Substitutions in a helical minibinder against a bacterial recombinase domain-containing protein

The starting design is a 70-residue minibinder that lays two helices against a recombinase domain-containing protein from bacteria. All structures and effects on binding described here are computed, not measured.

Target: MKLPYGYVLAGEEIIVHEGKADVVRSIFEYYLVGASLGKIVDMLFAKSIPSPTGNPKWTRAAVDKLLTNKKYIPIVGMKVYLDTQFEKGHRCNVDYDKAGHPRKSTRYQSSSIEME

Starting design: GISPFEYSVFMSLFAFFEKVFARAAAVAAGESSSGGEPSEDELLDVYNAKKMEKKMEELKRLFEERRRAQ

Structure prediction before any mutation:
């Protein structure tokens, strides 16, 4: 199992890659000041920060996954993490209302059901 | 008051910390799942346990503050 972005193994000890930890902190901060997942992806690309898989551009899903990962609490702090989860909940409700469709999340997919 | 959504977020975090502390304690006692050296996941649990003691106190404080808010 690979470690989350920002953590590296040094012998039998986990350490934080500070440059990547700064990227993680920036992602949370951008989200909390109102940036969309897509905007965050664009900001990372503009700064030439590759995705955890080495792609030049992060996916929105990868940013979303990072924002929900409880293992980042040591890097961003409890309050930042909690505020982020509450903001994500708020945006989920707003996205549903704006779309006018009965979706639980933007990742709702069904091979037998068309998305509207 | 605390919304059902906020409550679920707090409960998921309490459950996460309980698991992390339990796994880290097992690693410290030499009860690694690998039978030898700890896995990367187990080492991350140890790291998180070390960093999260004060985080748990903060989580409890924030939870009580949210429950009492009007």
């Amino acid at each position: 199992m690979k470690l989350p972005y920002g953590y590296v193994l040094a012998g039998e000890e986990i350490i934080v890659h500070e440059g990547k930890a700064d990227v993680v902190r920036s992602i949370f901060e951008y989200y909390l000041v109102g940036a969309s997942l897509g905007k965050i992806v664009d900001m990372l690309f503009a700064k030439s920060i590759p995705s955890p898989t080495g792609n030049p551009k992060w996916t929105r899903a990868a940013v979303d996954k990072l924002l929900t990962n409880k293992k980042y609490i040591p890097i961003v702090g409890m309050k930042v993490y909690l505020d982020t989860q509450f903001e994500k909940g708020h945006r989920c409700n707003v996205d549903y209302d704006k779309a006018g469709h009965p979706r639980k999340s933007t990742r709702y997919q069904s091979s037998s059901i068309e998305m509207e | 008051g605390i919304s059902p959504f906020e409550y679920s977020v707090f409960m998921s975090l309490f459950a996460f910390f309980e698991k992390v502390f339990a796994r880290a304690a097992a690693v410290a006692a030499g009860e690694s799942s690998s039978g030898g050296e700890p896995s990367e996941d187990e080492l991350l649990d140890v790291y998180n346990a070390k960093k999260m003691e004060k985080k748990m106190e903060e989580l409890k404080r924030l939870f009580e503050e949210r429950r009492r808010a009007q």

The binder's first helix presents Phe5, Val9, Phe10, Leu13, Phe16 and Phe17 to a helical stretch of the target running from Lys70 to Gly89. Its second helix begins over the target's amino-terminal residues and strands, crosses target Pro74 and Met78, and ends near target Phe86. Each variant is compared with the incumbent, the best design up to that point.

The first variant changes leucine 13 to glutamate and leucine 44 to isoleucine. Leu13 rests against target Lys70, Tyr81 and Leu82, and Leu44 against target Leu3, Pro4, Tyr7, Ile14 and Lys71. The prediction is that this variant binds far worse. No reliable bound arrangement emerges. Burying a carboxylate among largely nonpolar groups is a plausible cause, although the pair does not separate the two effects.

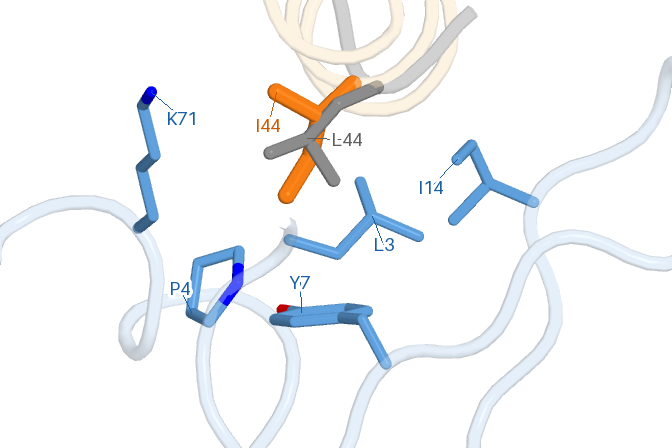
Leucine 44 to isoleucine beside target Leu3, Pro4, Tyr7, Ile14 and Lys71, with the old side chain gray, the new one orange and the target's residues blue. Here and below, any dashes link polar atoms that lie close in one sampled model; the text counts only contacts that most of the models share.

Next come phenylalanine 16 to tyrosine and glutamate 40 to arginine. Phe16 touches target Lys70 and Lys71, while Glu40 touches target Leu3 and Leu9. With the binder so modified, its predicted affinity holds steady. Tyr16 keeps target Lys70, and Arg40 keeps target Leu9. Glu40 had no salt bridge to lose, which may be why reversing its charge is tolerated.

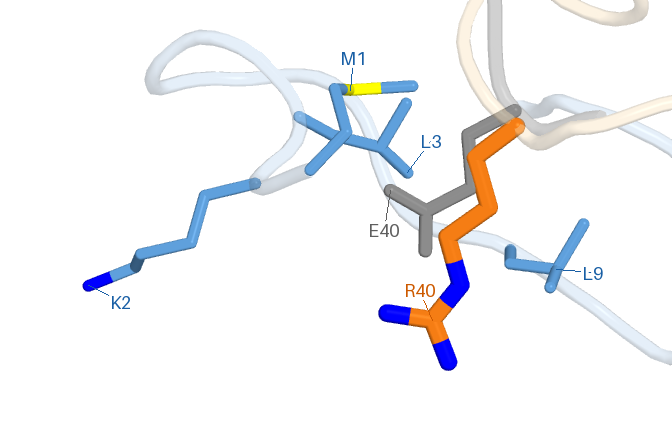
Glutamate 40 to arginine, with target Met1, Lys2, Leu3 and Leu9.

Leucine 13 to glutamate is now paired with glutamate 58 to threonine, at a position that lies against target Met78. These substitutions appear to impair modelled binding severely. Again the complex cannot be placed with confidence. Glu13 is common to both such results, which suggests that nearby target Lys70 cannot compensate for a charge in this greasy site.

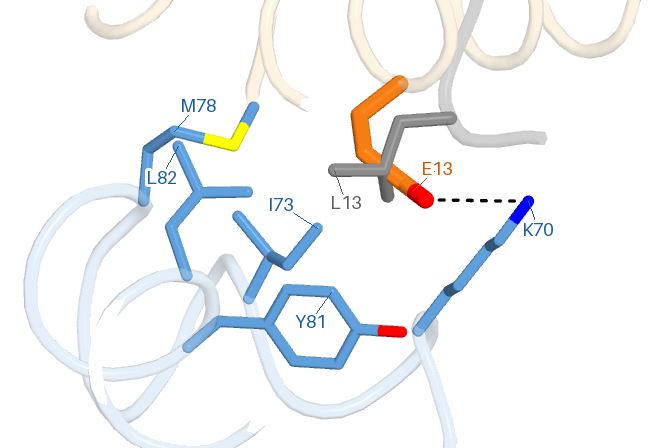
Leucine 13 to glutamate, with target Lys70, Ile73, Met78, Tyr81 and Leu82.

Another variant takes tyrosine 47 to phenylalanine and lysine 55 to glutamate. Tyr47 lies on target Tyr7, Ile14 and Pro74, and Lys55 on target Ile73. This variant is expected to bind about as well as the incumbent. Phe47 adds target Val16, while Glu55 reaches target Gly77 and Met78 and hydrogen bonds to the latter's backbone. The added contacts bring no evident gain, but the tyrosine hydroxyl seems dispensable.

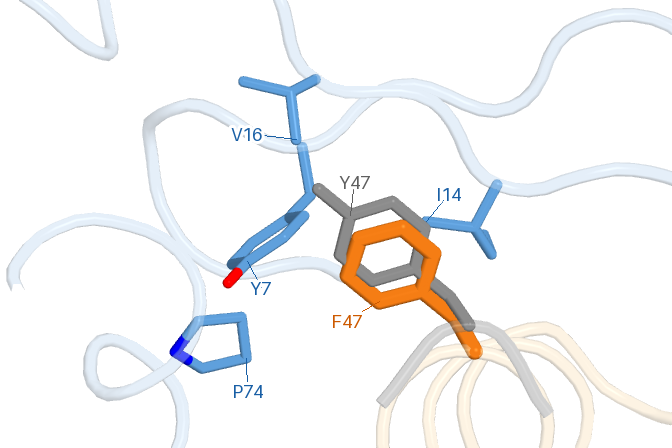
Tyrosine 47 to phenylalanine, with target Tyr7, Ile14, Val16 and Pro74.

Leucine 13 to glutamine accompanies phenylalanine 16 to tyrosine, altering two residues that both touch target Lys70. Computed affinity falls. Gln13 retains the leucine's neighbors and hydrogen bonds to target Lys70, while Tyr16 again lets go of target Lys71. Since Tyr16 was tolerated earlier, glutamine is the likelier cause: its hydrogen bond may not repay the cost of taking an amide out of water.

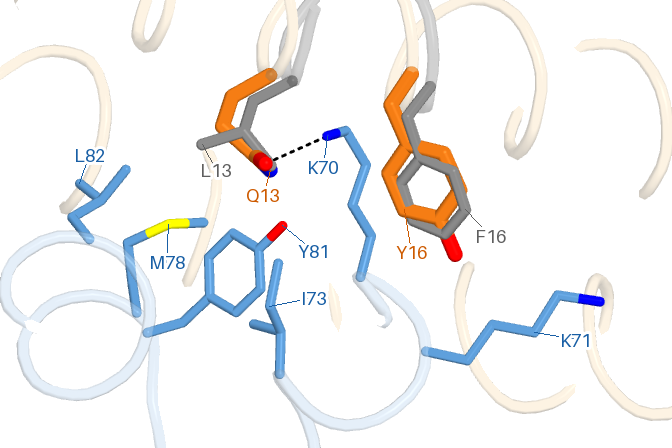
Leucine 13 to glutamine and phenylalanine 16 to tyrosine, with target Lys70, Lys71, Tyr81 and Leu82 among the surrounding residues.

Leucine 44 to isoleucine returns with tyrosine 47 to arginine. Both original residues touch target Tyr7 and Ile14. The pair appears to have little effect on predicted binding. Ile44 keeps the leucine's partners except target Leu3. Arg47 gives up target Tyr7 and Pro74 but hydrogen bonds to the backbone of target Ile14, and binder Asp45 gains a salt bridge to target Lys71. Polar contacts may offset the lost packing, and the tolerance of Ile44 further implicates Glu13 in the first variant.

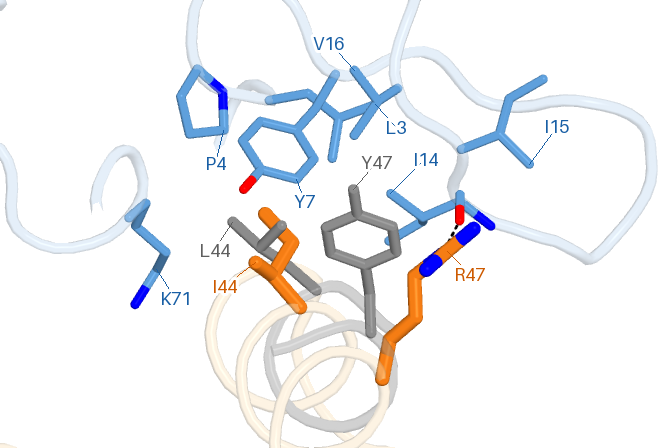
Leucine 44 to isoleucine and tyrosine 47 to arginine, with target Leu3, Pro4, Tyr7, Ile14, Ile15, Val16 and Lys71.

The next substitutions are phenylalanine 10 to asparagine and aspartate 41 to isoleucine. Phe10 covers target Leu82 and Phe86, and Asp41 touches target Met1. By prediction, this variant binds far worse. It has no dependable docked structure. A small amide is probably a poor replacement for a ring on this hydrophobic patch, though losing the aspartate could also contribute.

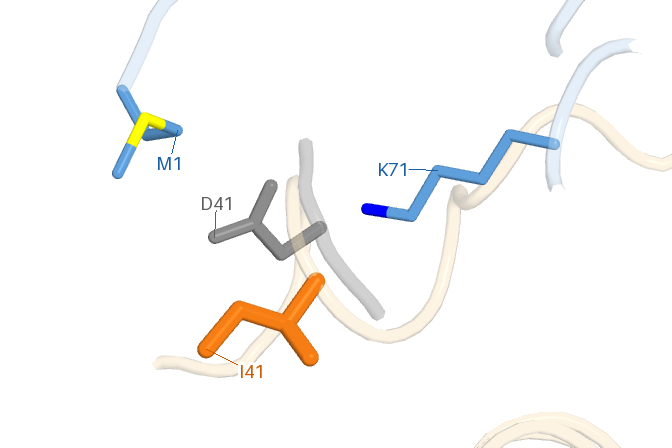
Aspartate 41 to isoleucine, superimposed on the earlier design's pose, with target Met1 and Lys71.

Lysine 19 to alanine is combined with lysine 55 to glutamate. Lys19 has no persistent contact with the target, whereas Lys55 touches target Ile73. Through these changes predicted affinity rises, and the variant becomes the incumbent, carrying both forward. Ala19 makes no lasting contact either. Glu55 again adds target Gly77 and Met78, with the backbone hydrogen bond, and binder Leu62 picks up target Lys79. The same contacts accompanied no gain before, so they are not a full explanation. Alanine may stabilize the first helix, or shedding positive charge may suit this lysine-bearing surface.

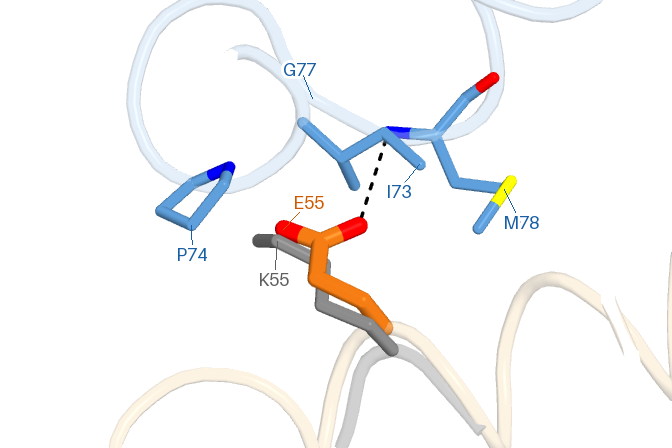
Lysine 55 to glutamate, with target Ile73, Pro74, Gly77 and Met78.

On this background, leucine 44 goes to valine and glutamate 58 to arginine. Leu44 now touches target Leu3, Pro4, Tyr7 and Lys71, and Glu58 still touches target Met78. The substitutions appear to impair computed binding. Arg58 stays on the methionine, but Val44 meets only target Ile14 and Lys71. Valine is probably too short to fill the space that leucine or isoleucine occupies.

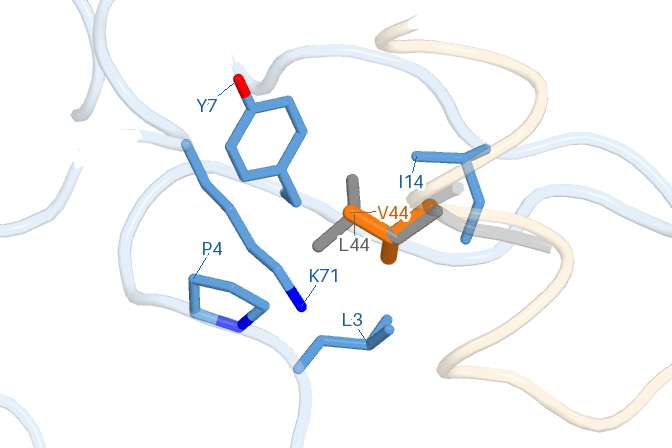
Leucine 44 to valine, with target Leu3, Pro4, Tyr7, Ile14 and Lys71.

Glutamate 58 to lysine comes with leucine 62 to isoleucine. The original residues contact target Met78 and target Lys79 and Leu82, respectively. This variant is modelled as binding about the same. Lys58 keeps target Met78, and Ile62 keeps target Leu82 alone. Position 58 seems to pack through its aliphatic stem regardless of charge, which points to valine as the problem in the preceding variant.

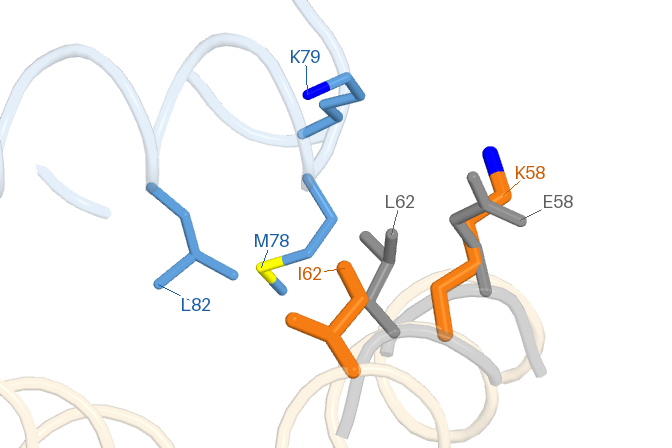
Leucine 62 to isoleucine and glutamate 58 to lysine, with target Met78, Lys79 and Leu82.

Leucine 13 to methionine and phenylalanine 16 to methionine replace the neighbors that together cover target Lys70, Lys71, Tyr81 and Leu82. Predicted affinity falls steeply. Met13 trades target Leu82 for Ile73 and Met78, and Met16 touches only target Lys70. Hydrophobicity alone is evidently insufficient. Flexible chains may fit less well than a branched leucine and a flat ring, but either substitution could be responsible.

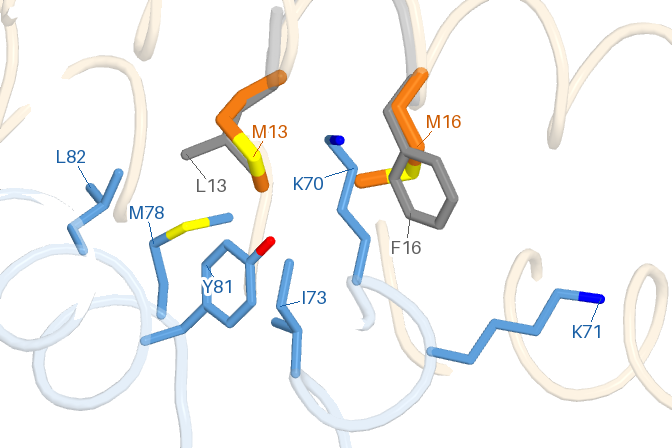
Leucine 13 to methionine and phenylalanine 16 to methionine, with target Lys70, Lys71, Ile73, Met78, Tyr81 and Leu82.

Leucine 44 to threonine and tyrosine 47 to histidine alter the residues spanning target Leu3, Pro4, Tyr7, Ile14, Lys71 and Pro74. Together they appear to weaken modelled binding. Thr44 retains only target Lys71. His47 loses target Pro74 but hydrogen bonds to the backbone of target Ile14, as the tolerated arginine did. The result fits the inference that position 44 needs more nonpolar reach than a short side chain supplies.

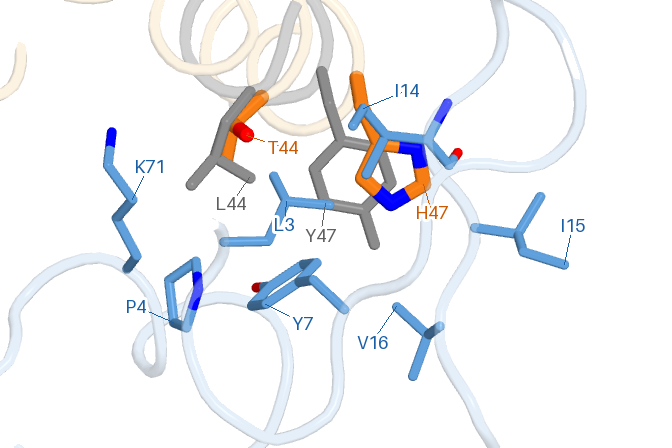
Leucine 44 to threonine and tyrosine 47 to histidine, with target Leu3, Pro4, Tyr7, Ile14, Ile15, Val16 and Lys71.

The following variant changes leucine 13 to phenylalanine and leucine 44 to tyrosine, at the sites beside target Tyr81 and target Pro4, respectively. It is predicted to bind far worse. Phe13 leaves target Lys70 for Ile73 and Met78. Tyr44 hydrogen bonds to the backbone of target Lys71 but loses target Leu3 and Pro4. One or both rings may be the wrong shape for spaces that accommodate leucine.

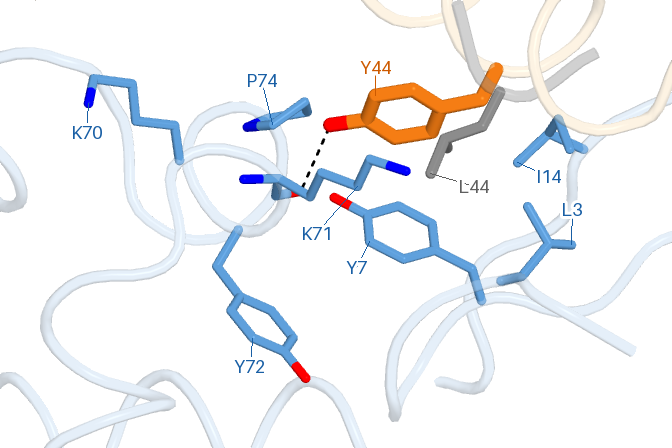
Leucine 44 to tyrosine, with target Leu3, Tyr7, Ile14, Lys70, Lys71, Tyr72 and Pro74.

Glutamate 6 to glutamine is joined by leucine 13 to lysine. Glu6 touches target Phe86, and Leu13 sits among target Lys70, Tyr81 and Leu82. Computed affinity drops sharply. No trustworthy complex is obtained. Gln6 is not tested separately, but lysine would put a positive charge in a nonpolar site next to target Lys70, making it the stronger suspect.

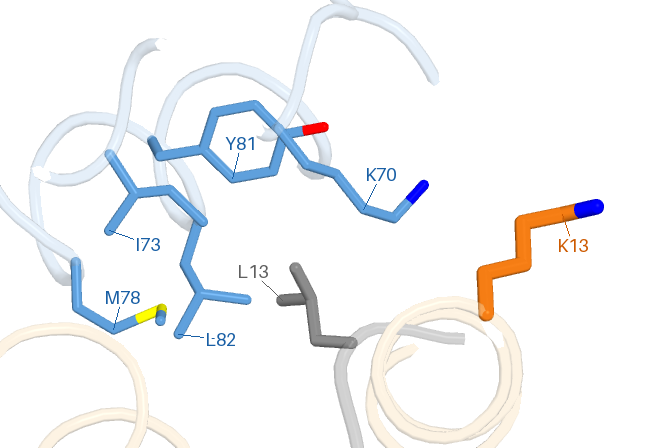
Leucine 13 to lysine, overlaid on the earlier design's pose, with target Lys70, Ile73, Met78, Tyr81 and Leu82.

Phenylalanine 16 to tyrosine is next paired with tyrosine 47 to isoleucine. The old rings contact target Lys70 and Lys71, and target Tyr7, Ile14 and Pro74, respectively. The pair appears to leave predicted binding about where it was. Tyr16 keeps target Lys70 and Ile47 keeps target Ile14, while binder Asp45 forms its salt bridge with target Lys71. Position 47 apparently does not require an aromatic ring.

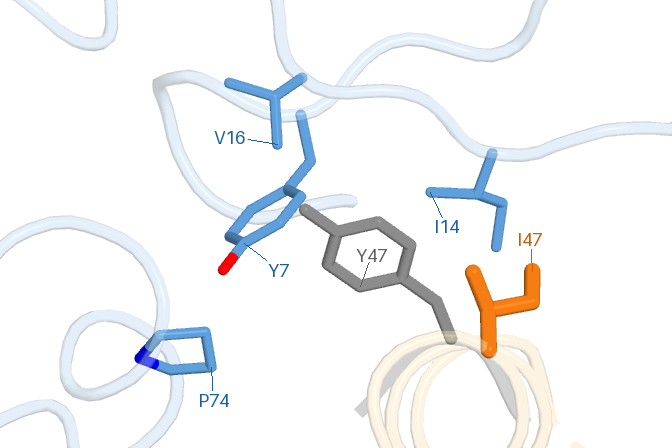
Tyrosine 47 to isoleucine, with target Tyr7, Ile14, Val16 and Pro74.

Tyrosine 47 to phenylalanine now accompanies methionine 52 to phenylalanine. Tyr47 has the partners just described, and Met52 touches target Ile73 and Pro74. The prediction is that this variant binds far better, and it becomes the incumbent with both substitutions retained. Phe47 exchanges target Pro74 for Val16, and Phe52 rests on Pro74. Nearby, binder Asn48 hydrogen bonds to target Tyr7 and binder Asp45 pairs with target Lys71, although binder Arg23 also approaches that lysine's like charge. Aromatic rings pack well against proline, and Phe47 brought no gain in its earlier pairing, so Phe52 is a plausible contributor. The two phenylalanines may nevertheless act together.

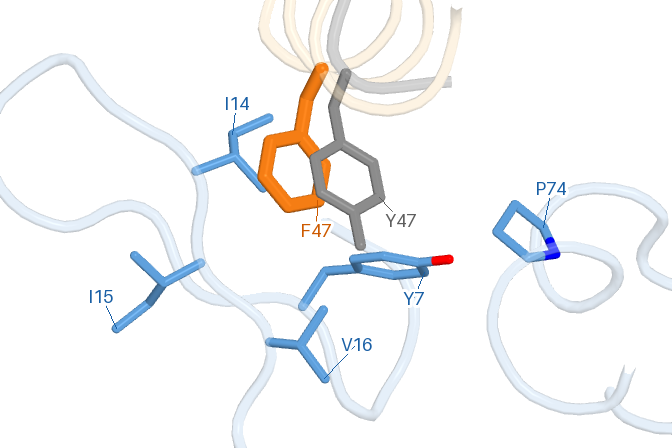
Tyrosine 47 to phenylalanine, with target Tyr7, Ile14, Ile15, Val16 and Pro74.

From this design, glutamate 18 goes to arginine and lysine 51 to glutamate. Glu18 has no regular partner on the target, and Lys51 touches target Pro74. Predicted affinity declines. Arg18 gains no partner and Glu51 stays on the proline, but the incumbent's salt bridge from binder Asp41 to target Lys71 disappears, as does the contact of binder Phe16 with that lysine. The effect may therefore be indirect.

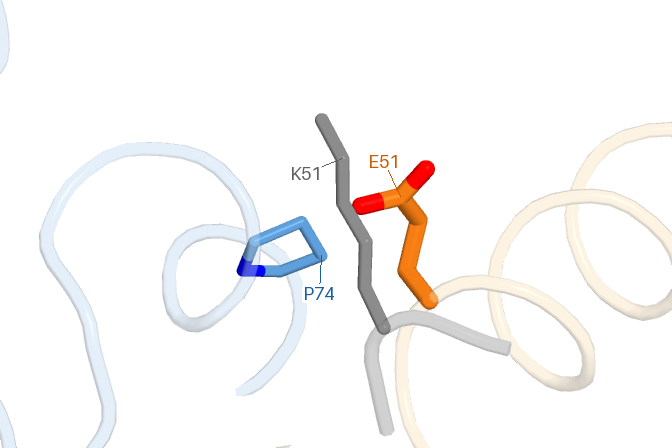
Lysine 51 to glutamate, with target Pro74.

Isoleucine 2 to leucine and tyrosine 7 to glutamate change two binder residues that make no sustained contact with the target. They appear to impair modelled binding greatly. Neither replacement engages the target, and binder Asp41 and Phe16 again lose target Lys71. The contacts do not explain so large an effect; the original residues may help support the binder's own fold.

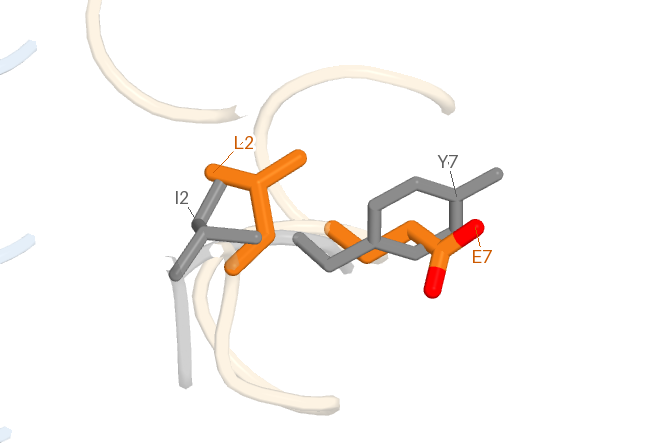
Isoleucine 2 to leucine and tyrosine 7 to glutamate in the binder, with no target residue near enough to draw.

Tyrosine 7 to glutamate, away from the target, is then combined with lysine 51 to glutamate, beside target Pro74. This variant is expected to bind worse. Glu7 makes no steady contact and Glu51 keeps the proline, while binder Asp41 and Asp45 both lose their salt bridges to target Lys71. Each substitution has appeared in another weakened variant, so neither can be singled out.

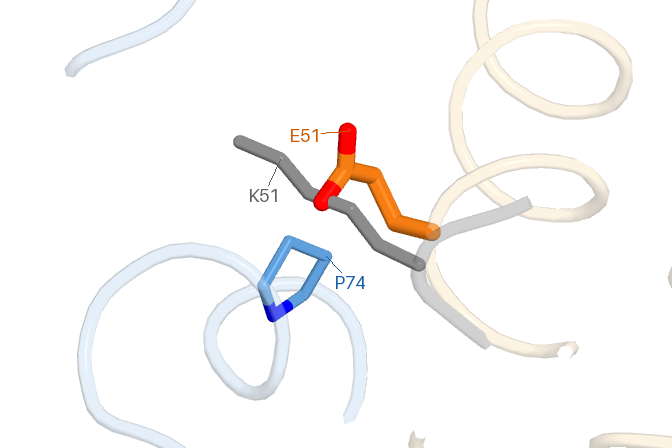
Lysine 51 to glutamate, shown beside target Pro74.

The best design overall carries lysine 19 to alanine, tyrosine 47 to phenylalanine, methionine 52 to phenylalanine and lysine 55 to glutamate. It is predicted to bind far better than the starting design, through a confidently modelled interface.

Final design: GISPFEYSVFMSLFAFFEAVFARAAAVAAGESSSGGEPSEDELLDVFNAKKFEKEMEELKRLFEERRRAQ

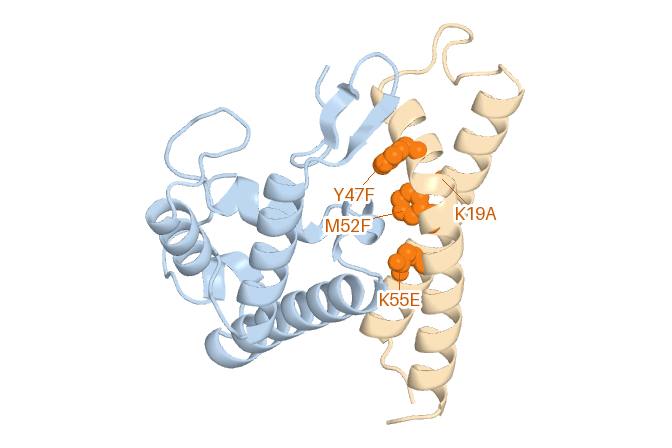
The whole final complex, with the target pale blue, the binder pale orange and the side chains that differ from the start as orange spheres.

The predictions favor a binder with well-fitted nonpolar side chains at its central contacts. Leucine is preferred at position 13, against target Lys70 and Tyr81, and leucine or isoleucine at position 44, against target Pro4 and Tyr7. Aromatic rings suit position 10 on target Leu82 and Phe86, and position 16 on target Lys70. The best combination places Phe47 on the target's strands and Phe52 on target Pro74, with Ala19 in the first helix. Around this core, Glu55 hydrogen bonds to the backbone of target Met78, and Asp41 and Asp45 pair with target Lys71. Positions 40, 47, 58 and 62 allow some latitude.

The predictions weigh against charged or polar residues at position 13, and against short side chains at position 44. Methionine or phenylalanine at 13, tyrosine at 44 and glutamate at binder positions 7 or 51 also occur only in variants computed to be weaker, though always alongside another substitution. Even residues that do not touch the target deserve care.